Student: The target is the Activator of Hsp90 ATPase homologue 1/2-like C-terminal domain-containing protein from Jiulongibacter sediminis.

Its sequence is: MTTEILAEPGKLDFYIKRMFRASLPLVYRTFTEKDLFVKWFMPADAGLTAESMNCREGGSFHLSHSGPGGMKMGFKGVYHEVSPENGIIKTSEFIGLPQKLLPVLEMTTFKQIDEERSEVTIHTICPSVAYRDNMISAGMKPTLDITHFQLQNLLDSLS

The starting minibinder is: MTREELKELAREVIEEAREHGPDSIRYAVPYALGAAIDEYADLEEFERLLRRFRRAIRRHRRRRR

This is the structural model for those sequences.
Amino acid sequence: MTTEILAEPGKLDFYIKRMFRASLPLVYRTFTEKDLFVKWFMPADAGLTAESMNCREGGSFHLSHSGPGGMKMGFKGVYHEVSPENGIIKTSEFIGLPQKLLPVLEMTTFKQIDEERSEVTIHTICPSVAYRDNMISAGMKPTLDITHFQLQNLLDSLS
Amino acid sequence: MTREELKELAREVIEEAREHGPDSIRYAVPYALGAAIDEYADLEEFERLLRRFRRAIRRHRRRRR
Repeated sequence: MTTEILAEPGKLDFYIKRMFRASLPLVYRTFTEKDLFVKWFMPADAGLTAESMNCREGGSFHLSHSGPGGMKMGFKGVYHEVSPENGIIKTSEFIGLPQKLLPVLEMTTFKQIDEERSEVTIHTICPSVAYRDNMISAGMKPTLDITHFQLQNLLDSLS
Repeated sequence: MTREELKELAREVIEEAREHGPDSIRYAVPYALGAAIDEYADLEEFERLLRRFRRAIRRHRRRRR
């Protein structure tokens, strides 16, 4: 199983798709429960922590990890939808850089494929084509391969 | 530096991070820098940030020898 990134030239958005060997309820827990999410979302040595992660409609999140030279970096934002049926809709911005960046809109959906497999689709809309293209080309695929491998391991340990 | 020269420096730092940084830097941090390349308004501040990142990556690389 591998992670696919689908990005049409000149568009503001892209899709990430991955099949996981797990039930939909279990995959959903790994995206919505703070203590599970921090275990897989970043490479293990990043030290990802949740200052807050109120994963419900209208809730906010603030996640932190280590950057170069010990500089504190991370992500923060707001959840607009959280349910197994409708997925997770959130706005998210990078934090820790001296200049504030515009947020992305991220929409995650979950689809049970069969008794053993679920598909996750992450649809992201960026504030500009350059923002999107630069982010993808800066190493998105290798990063997702690592974190999604970690997620499959976590799922295996829970089942 | 001109904006275009600064963008090239940013790409070099991203590449050095991917090739020589620890996994947390190699994979996670270039992503945020990629998003920033064309969005940064204060070019002098961005140049200082990039040079700071490069120094940290190079220091890590030396310790791995």

Tutor: Every structure and shift in binding here is predicted, not measured.

Student: Binder A36, in helix 2, rests against target L101. Briefly, what does A36K do to binding?

Tutor: It impairs predicted binding, and the candidate has no reliable placement on the target. A long, charged lysine probably fits poorly against that leucine.

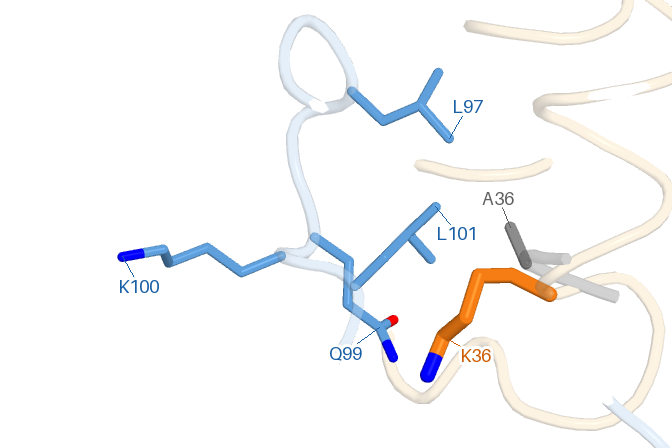
A36K near target L97, Q99, K100 and L101, with the old side chain gray, the new one orange and target residues blue. Dashes in these pictures mark polar contacts in a single prediction; some don't hold up in repeat predictions, and the text doesn't count them.

Student: Binder D38, in helix 2, touches target A130 and hydrogen-bonds to N134. Is D38E positive, negative or null for affinity?

Tutor: Negative, by prediction, with the docking uncertain. The charge is unchanged, so aspartate's shorter reach may be what suits N134.

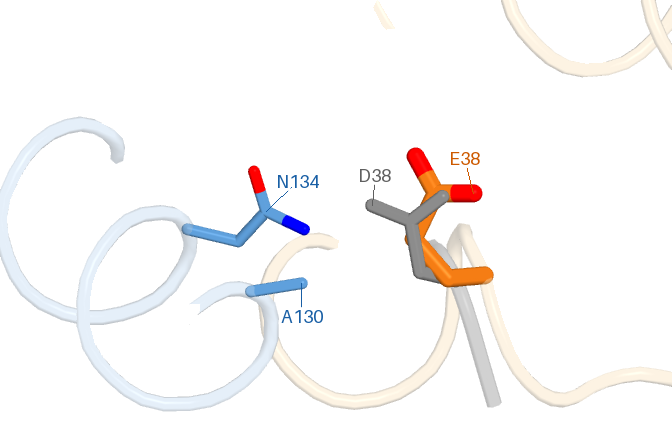
D38E beside target A130 and N134.

Student: Binder E45, in helix 3, lies against target P98. Does E45M make the binder stickier?

Tutor: No, it is predicted to be far less sticky. No dependable complex shows why, though this position may need a polar side chain.

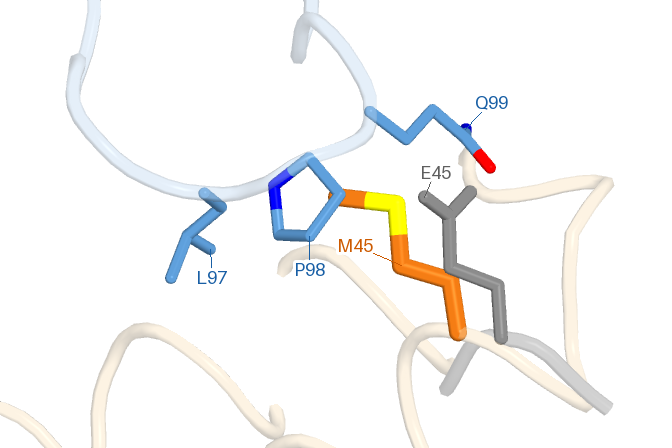
E45M overlaid on the parent's pose, near target L97, P98 and Q99.

Student: Binder A28, in helix 2, grazes target M42. How does A28E affect binding?

Tutor: It has essentially no predicted effect, so alanine stays. Glutamate reaches target M42 and H65, but the cost of partly burying a charge may offset that contact.

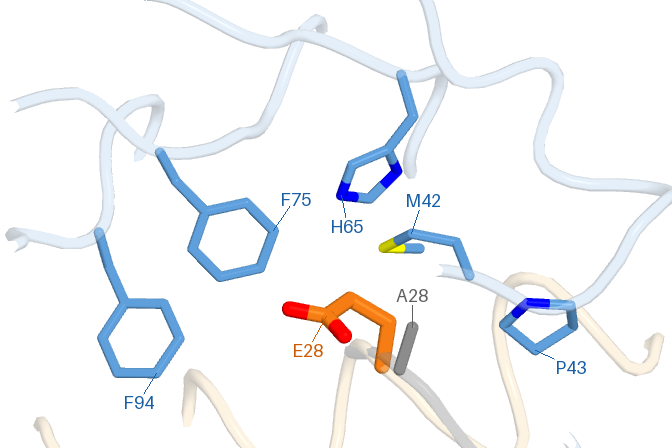
A28E among target M42, P43, H65, F75 and F94.

Student: Binder R52, in helix 3, leans on target M71. How would you rate R52A for affinity?

Tutor: Negative, the prediction suggests, and no clear binding arrangement emerges. That leaves open whether the M71 contact matters or simply having a longer, polar side chain.

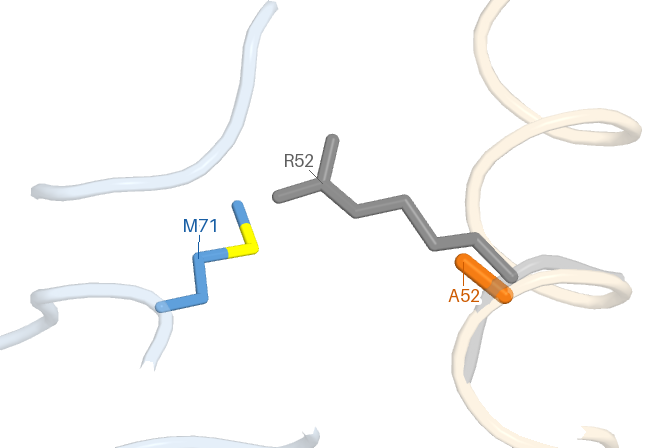
R52A overlaid on the parent's pose, beside target M71.

Student: Binder A56, in helix 3, touches target P68. Is the A56G candidate stickier?

Tutor: No, about equally sticky as modelled, and it is not kept. Glycine only brushes target P68 and G69, while binder D23 no longer sits near the like-charged target D45. The methyl group may matter little, or these effects may cancel.

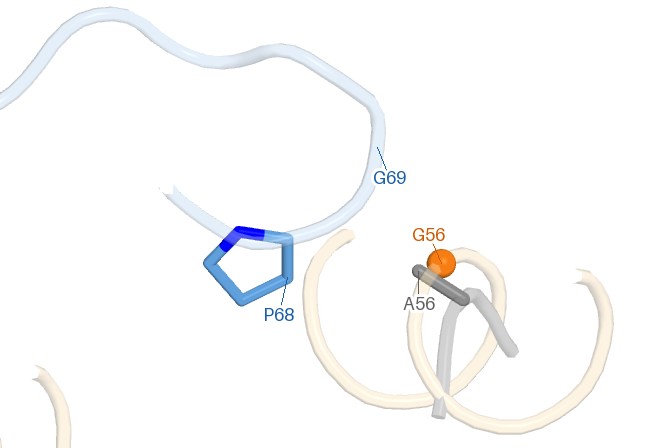
A56G beside target P68 and G69.

Student: Binder I37, in helix 2, has only glancing contact with target N134. What does I37E do?

Tutor: It greatly impairs predicted binding, leaving no trustworthy pose. So slight a contact doesn't explain that; perhaps isoleucine supports the binder's own fold.

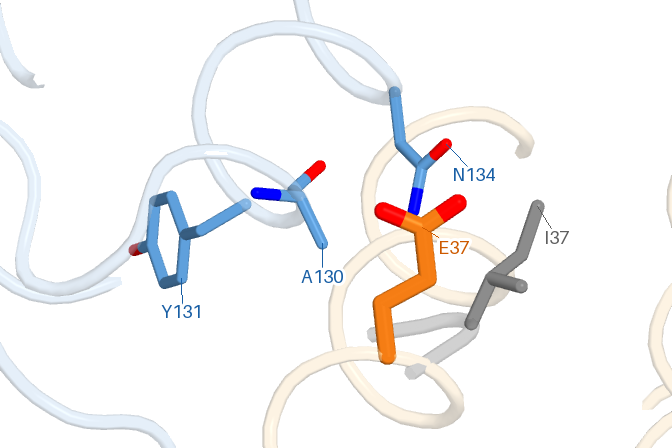
I37E overlaid on the parent's pose, near target A130, Y131 and N134.

Student: Binder Y31, in helix 2, sits against target F94 and M140. Is Y31L positive, negative or null?

Tutor: Strongly positive for predicted affinity, so this candidate becomes the parent sequence. Leucine keeps target M140 and trades F94 for M135, G139 and T143. Binder D23 also loses its closeness to target D45. A compact, nonpolar side chain probably fits this methionine-lined patch better than a ring bearing a hydroxyl.

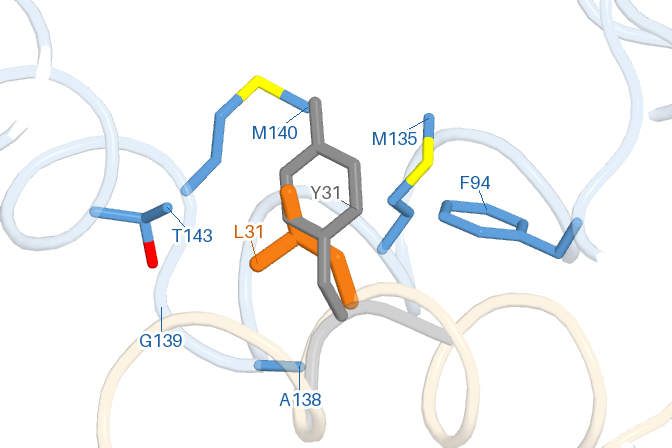
Y31L among target F94, M135, G139, M140 and T143.

Student: Binder E39, in helix 2, contacts target Y131 and makes a backbone hydrogen bond to Q99. Does E39V make the binder stickier?

Tutor: No, far less sticky in the prediction. The backbone bond survives, and binder Y40 gains one to target Q99's backbone, but valine misses Y131 and binder L31 loses target T143. A short, branched side chain probably lacks the reach and suits the helix less well.

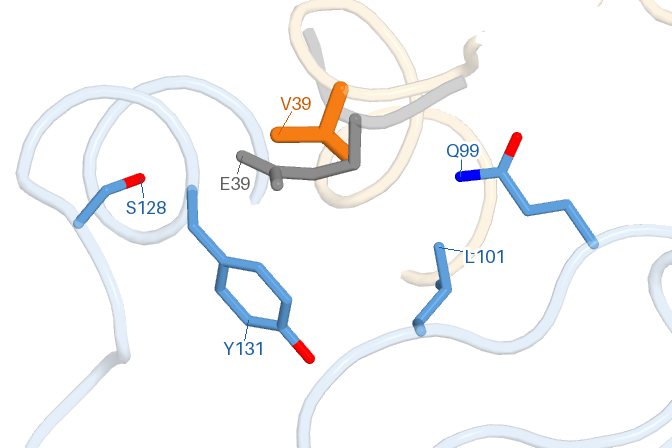
E39V near target Q99, L101, S128 and Y131.

Student: Binder A35, in helix 2, nestles against target F94 and Y131. Briefly, A35E and binding?

Tutor: It sharply impairs computed binding, with no settled placement. Glutamate likely brings too much bulk and charge to those aromatic rings.

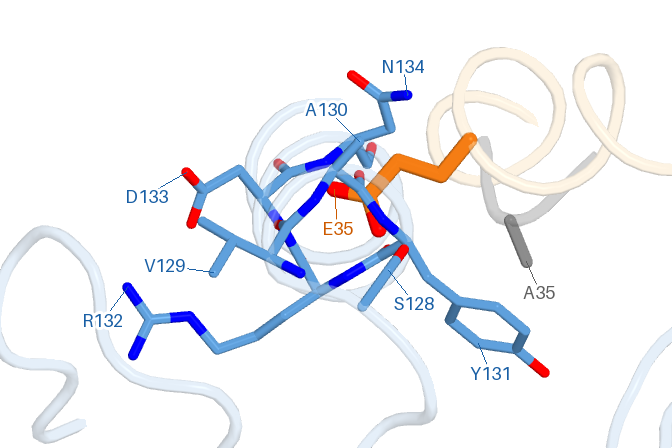
A35E overlaid on the parent's pose, near target S128, A130, Y131 and N134.

Student: Binder D42, in the loop between helices 2 and 3, skims target Q99. How does D42M rate?

Tutor: Negative for expected affinity. Its backbone now hydrogen-bonds to Q99, binder S24 gains a bond to target D45, and binder Y40 meets target P98, while binder I37 loses target N134. These mixed shifts don't clearly explain the decline.

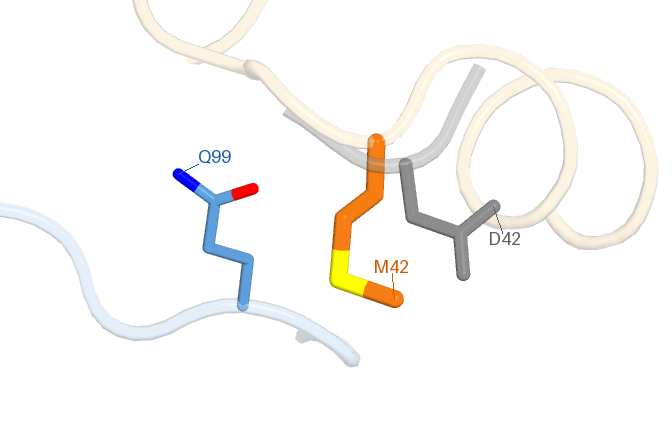
D42M beside target Q99.

Student: Binder R52 still rests on target M71. Does R52Q add stickiness?

Tutor: No, it is predicted to be about equally sticky, so arginine stays. Glutamine makes no lasting target contact, which suggests that touching M71 is dispensable here. Alanine's poorer showing, on the earlier parent, may reflect lost length or polarity.

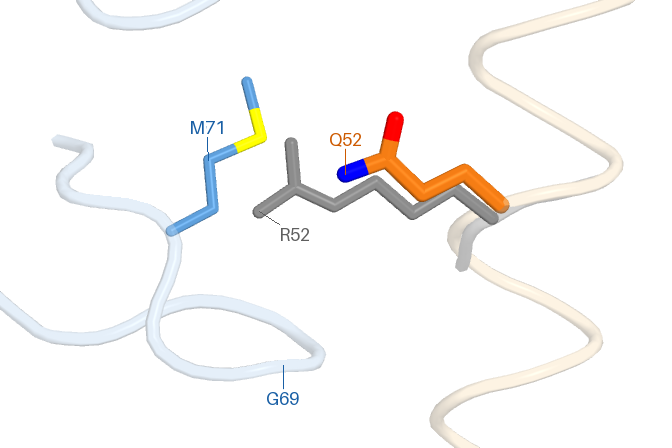
R52Q near target G69 and M71.

Student: With binder A35 against target F94 and Y131, what does A35F do to binding?

Tutor: It greatly impairs it, as modelled. The ring touches target F75, F94, L101, Y131 and M135, but binder I14 loses target A138, binder A28 loses target M42, and binder Y27 loses its backbone bond to target T143. The bulk probably props the rest of the interface apart.

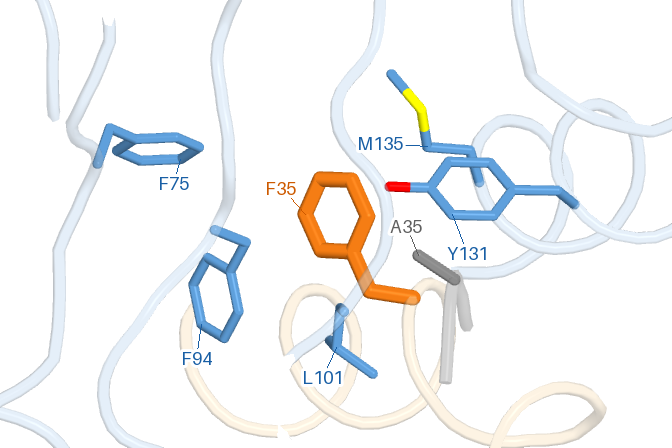
A35F among target F75, F94, L101, Y131 and M135.

Student: Binder A32, in helix 2, touches target F94. Is A32Y positive, negative or null?

Tutor: Positive for predicted affinity, and it joins Y31L in the parent sequence. Tyrosine lies against target H65, M73, G74, F94 and L97, hydrogen-bonding to H65 and the G74 backbone. Binder S24 and Y40 gain bonds to target D45 and Q99 respectively, and binder A35 reaches target M135, though binder L31 loses target G139. The ring seems to fill an available pocket while its hydroxyl finds polar partners.

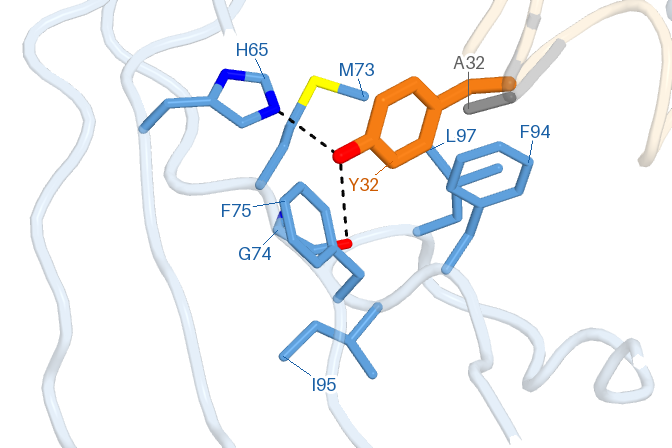
A32Y among target H65, M73, G74, F94 and L97.

Student: Binder A28 now sits against target M42. Does A28M make the binder stickier?

Tutor: No, about equally sticky by prediction, so it is not adopted. Methionine keeps M42 and adds target P43. As with glutamate, the site appears to tolerate a longer side chain without rewarding it.

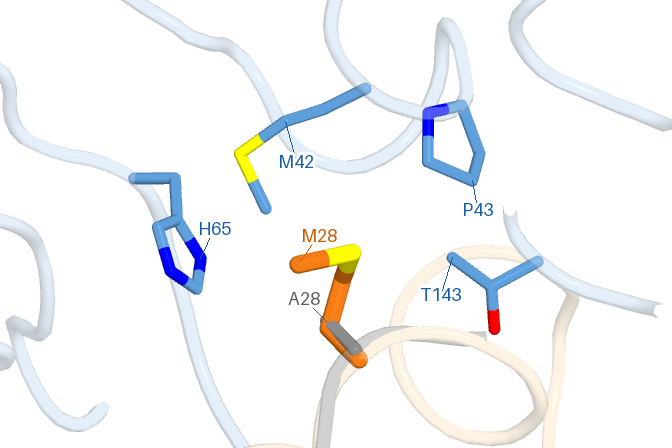
A28M near target M42, P43, H65 and T143.

Student: Binder P30, in helix 2, rests on target A138. How does P30M affect binding?

Tutor: It severely impairs predicted binding, and the placement becomes uncertain. Proline may shape this stretch of helix, or methionine may be too long for the space.

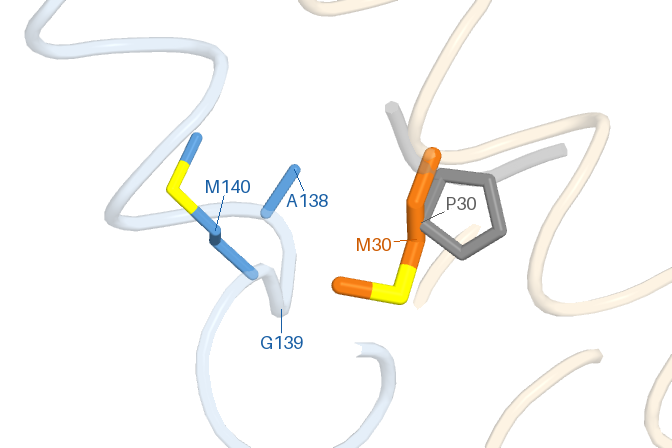
P30M overlaid on the parent's pose, near target A138, G139 and M140.

Student: With Y32 in the binder, its A35 touches target F94, Y131 and M135. How does A35E rate on this parent?

Tutor: Strongly negative for predicted affinity, again without a reliable complex. Together with A35F, this suggests a tight, nonpolar site that needs a small residue.

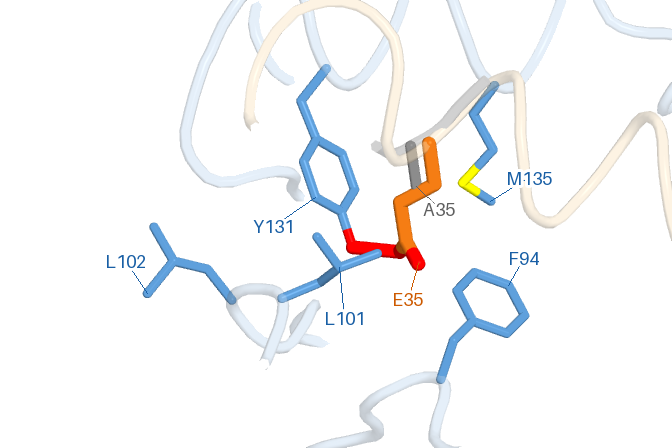
A35E among target F94, L101, L102, Y131 and M135.

Student: Which candidate comes out best overall?

Tutor: The one carrying Y31L and A32Y. It is predicted to bind far better than the starting design, and its interface is modelled with confidence.

Its sequence is: MTREELKELAREVIEEAREHGPDSIRYAVPLYLGAAIDEYADLEEFERLLRRFRRAIRRHRRRRR

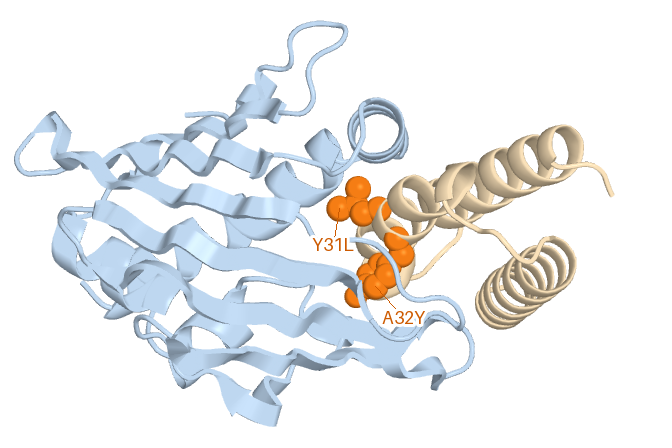
The whole complex, with the target pale blue, the binder pale orange and the changed side chains, L31 and Y32, as orange spheres.

Student: What does this target want from a binder?

Tutor: The predictions favor an interface carried by helix 2, with each side chain sized to its site. That means a compact hydrophobic residue at binder position 31, against target M140 and T143; a tyrosine at 32, bonding to target H65 and G74; and small alanines at 35 and 36, facing target F94, Y131 and L101.

Around that core, they favor keeping binder P30 by target A138, binder I37 and D38 by target N134, binder E39 by target S128 and Y131, and binder E45 by target P98. Binder positions 28 and 56 tolerate the changes tried, and 52 accepts glutamine as well as arginine.

They argue against bulk at 35, charge at 35 through 37, a longer acid at 38, and hydrophobic replacements for the acids at 39, 42 and 45. Added contacts alone are a poor guide: a larger side chain seems to help only where it fits without displacing the rest of the interface.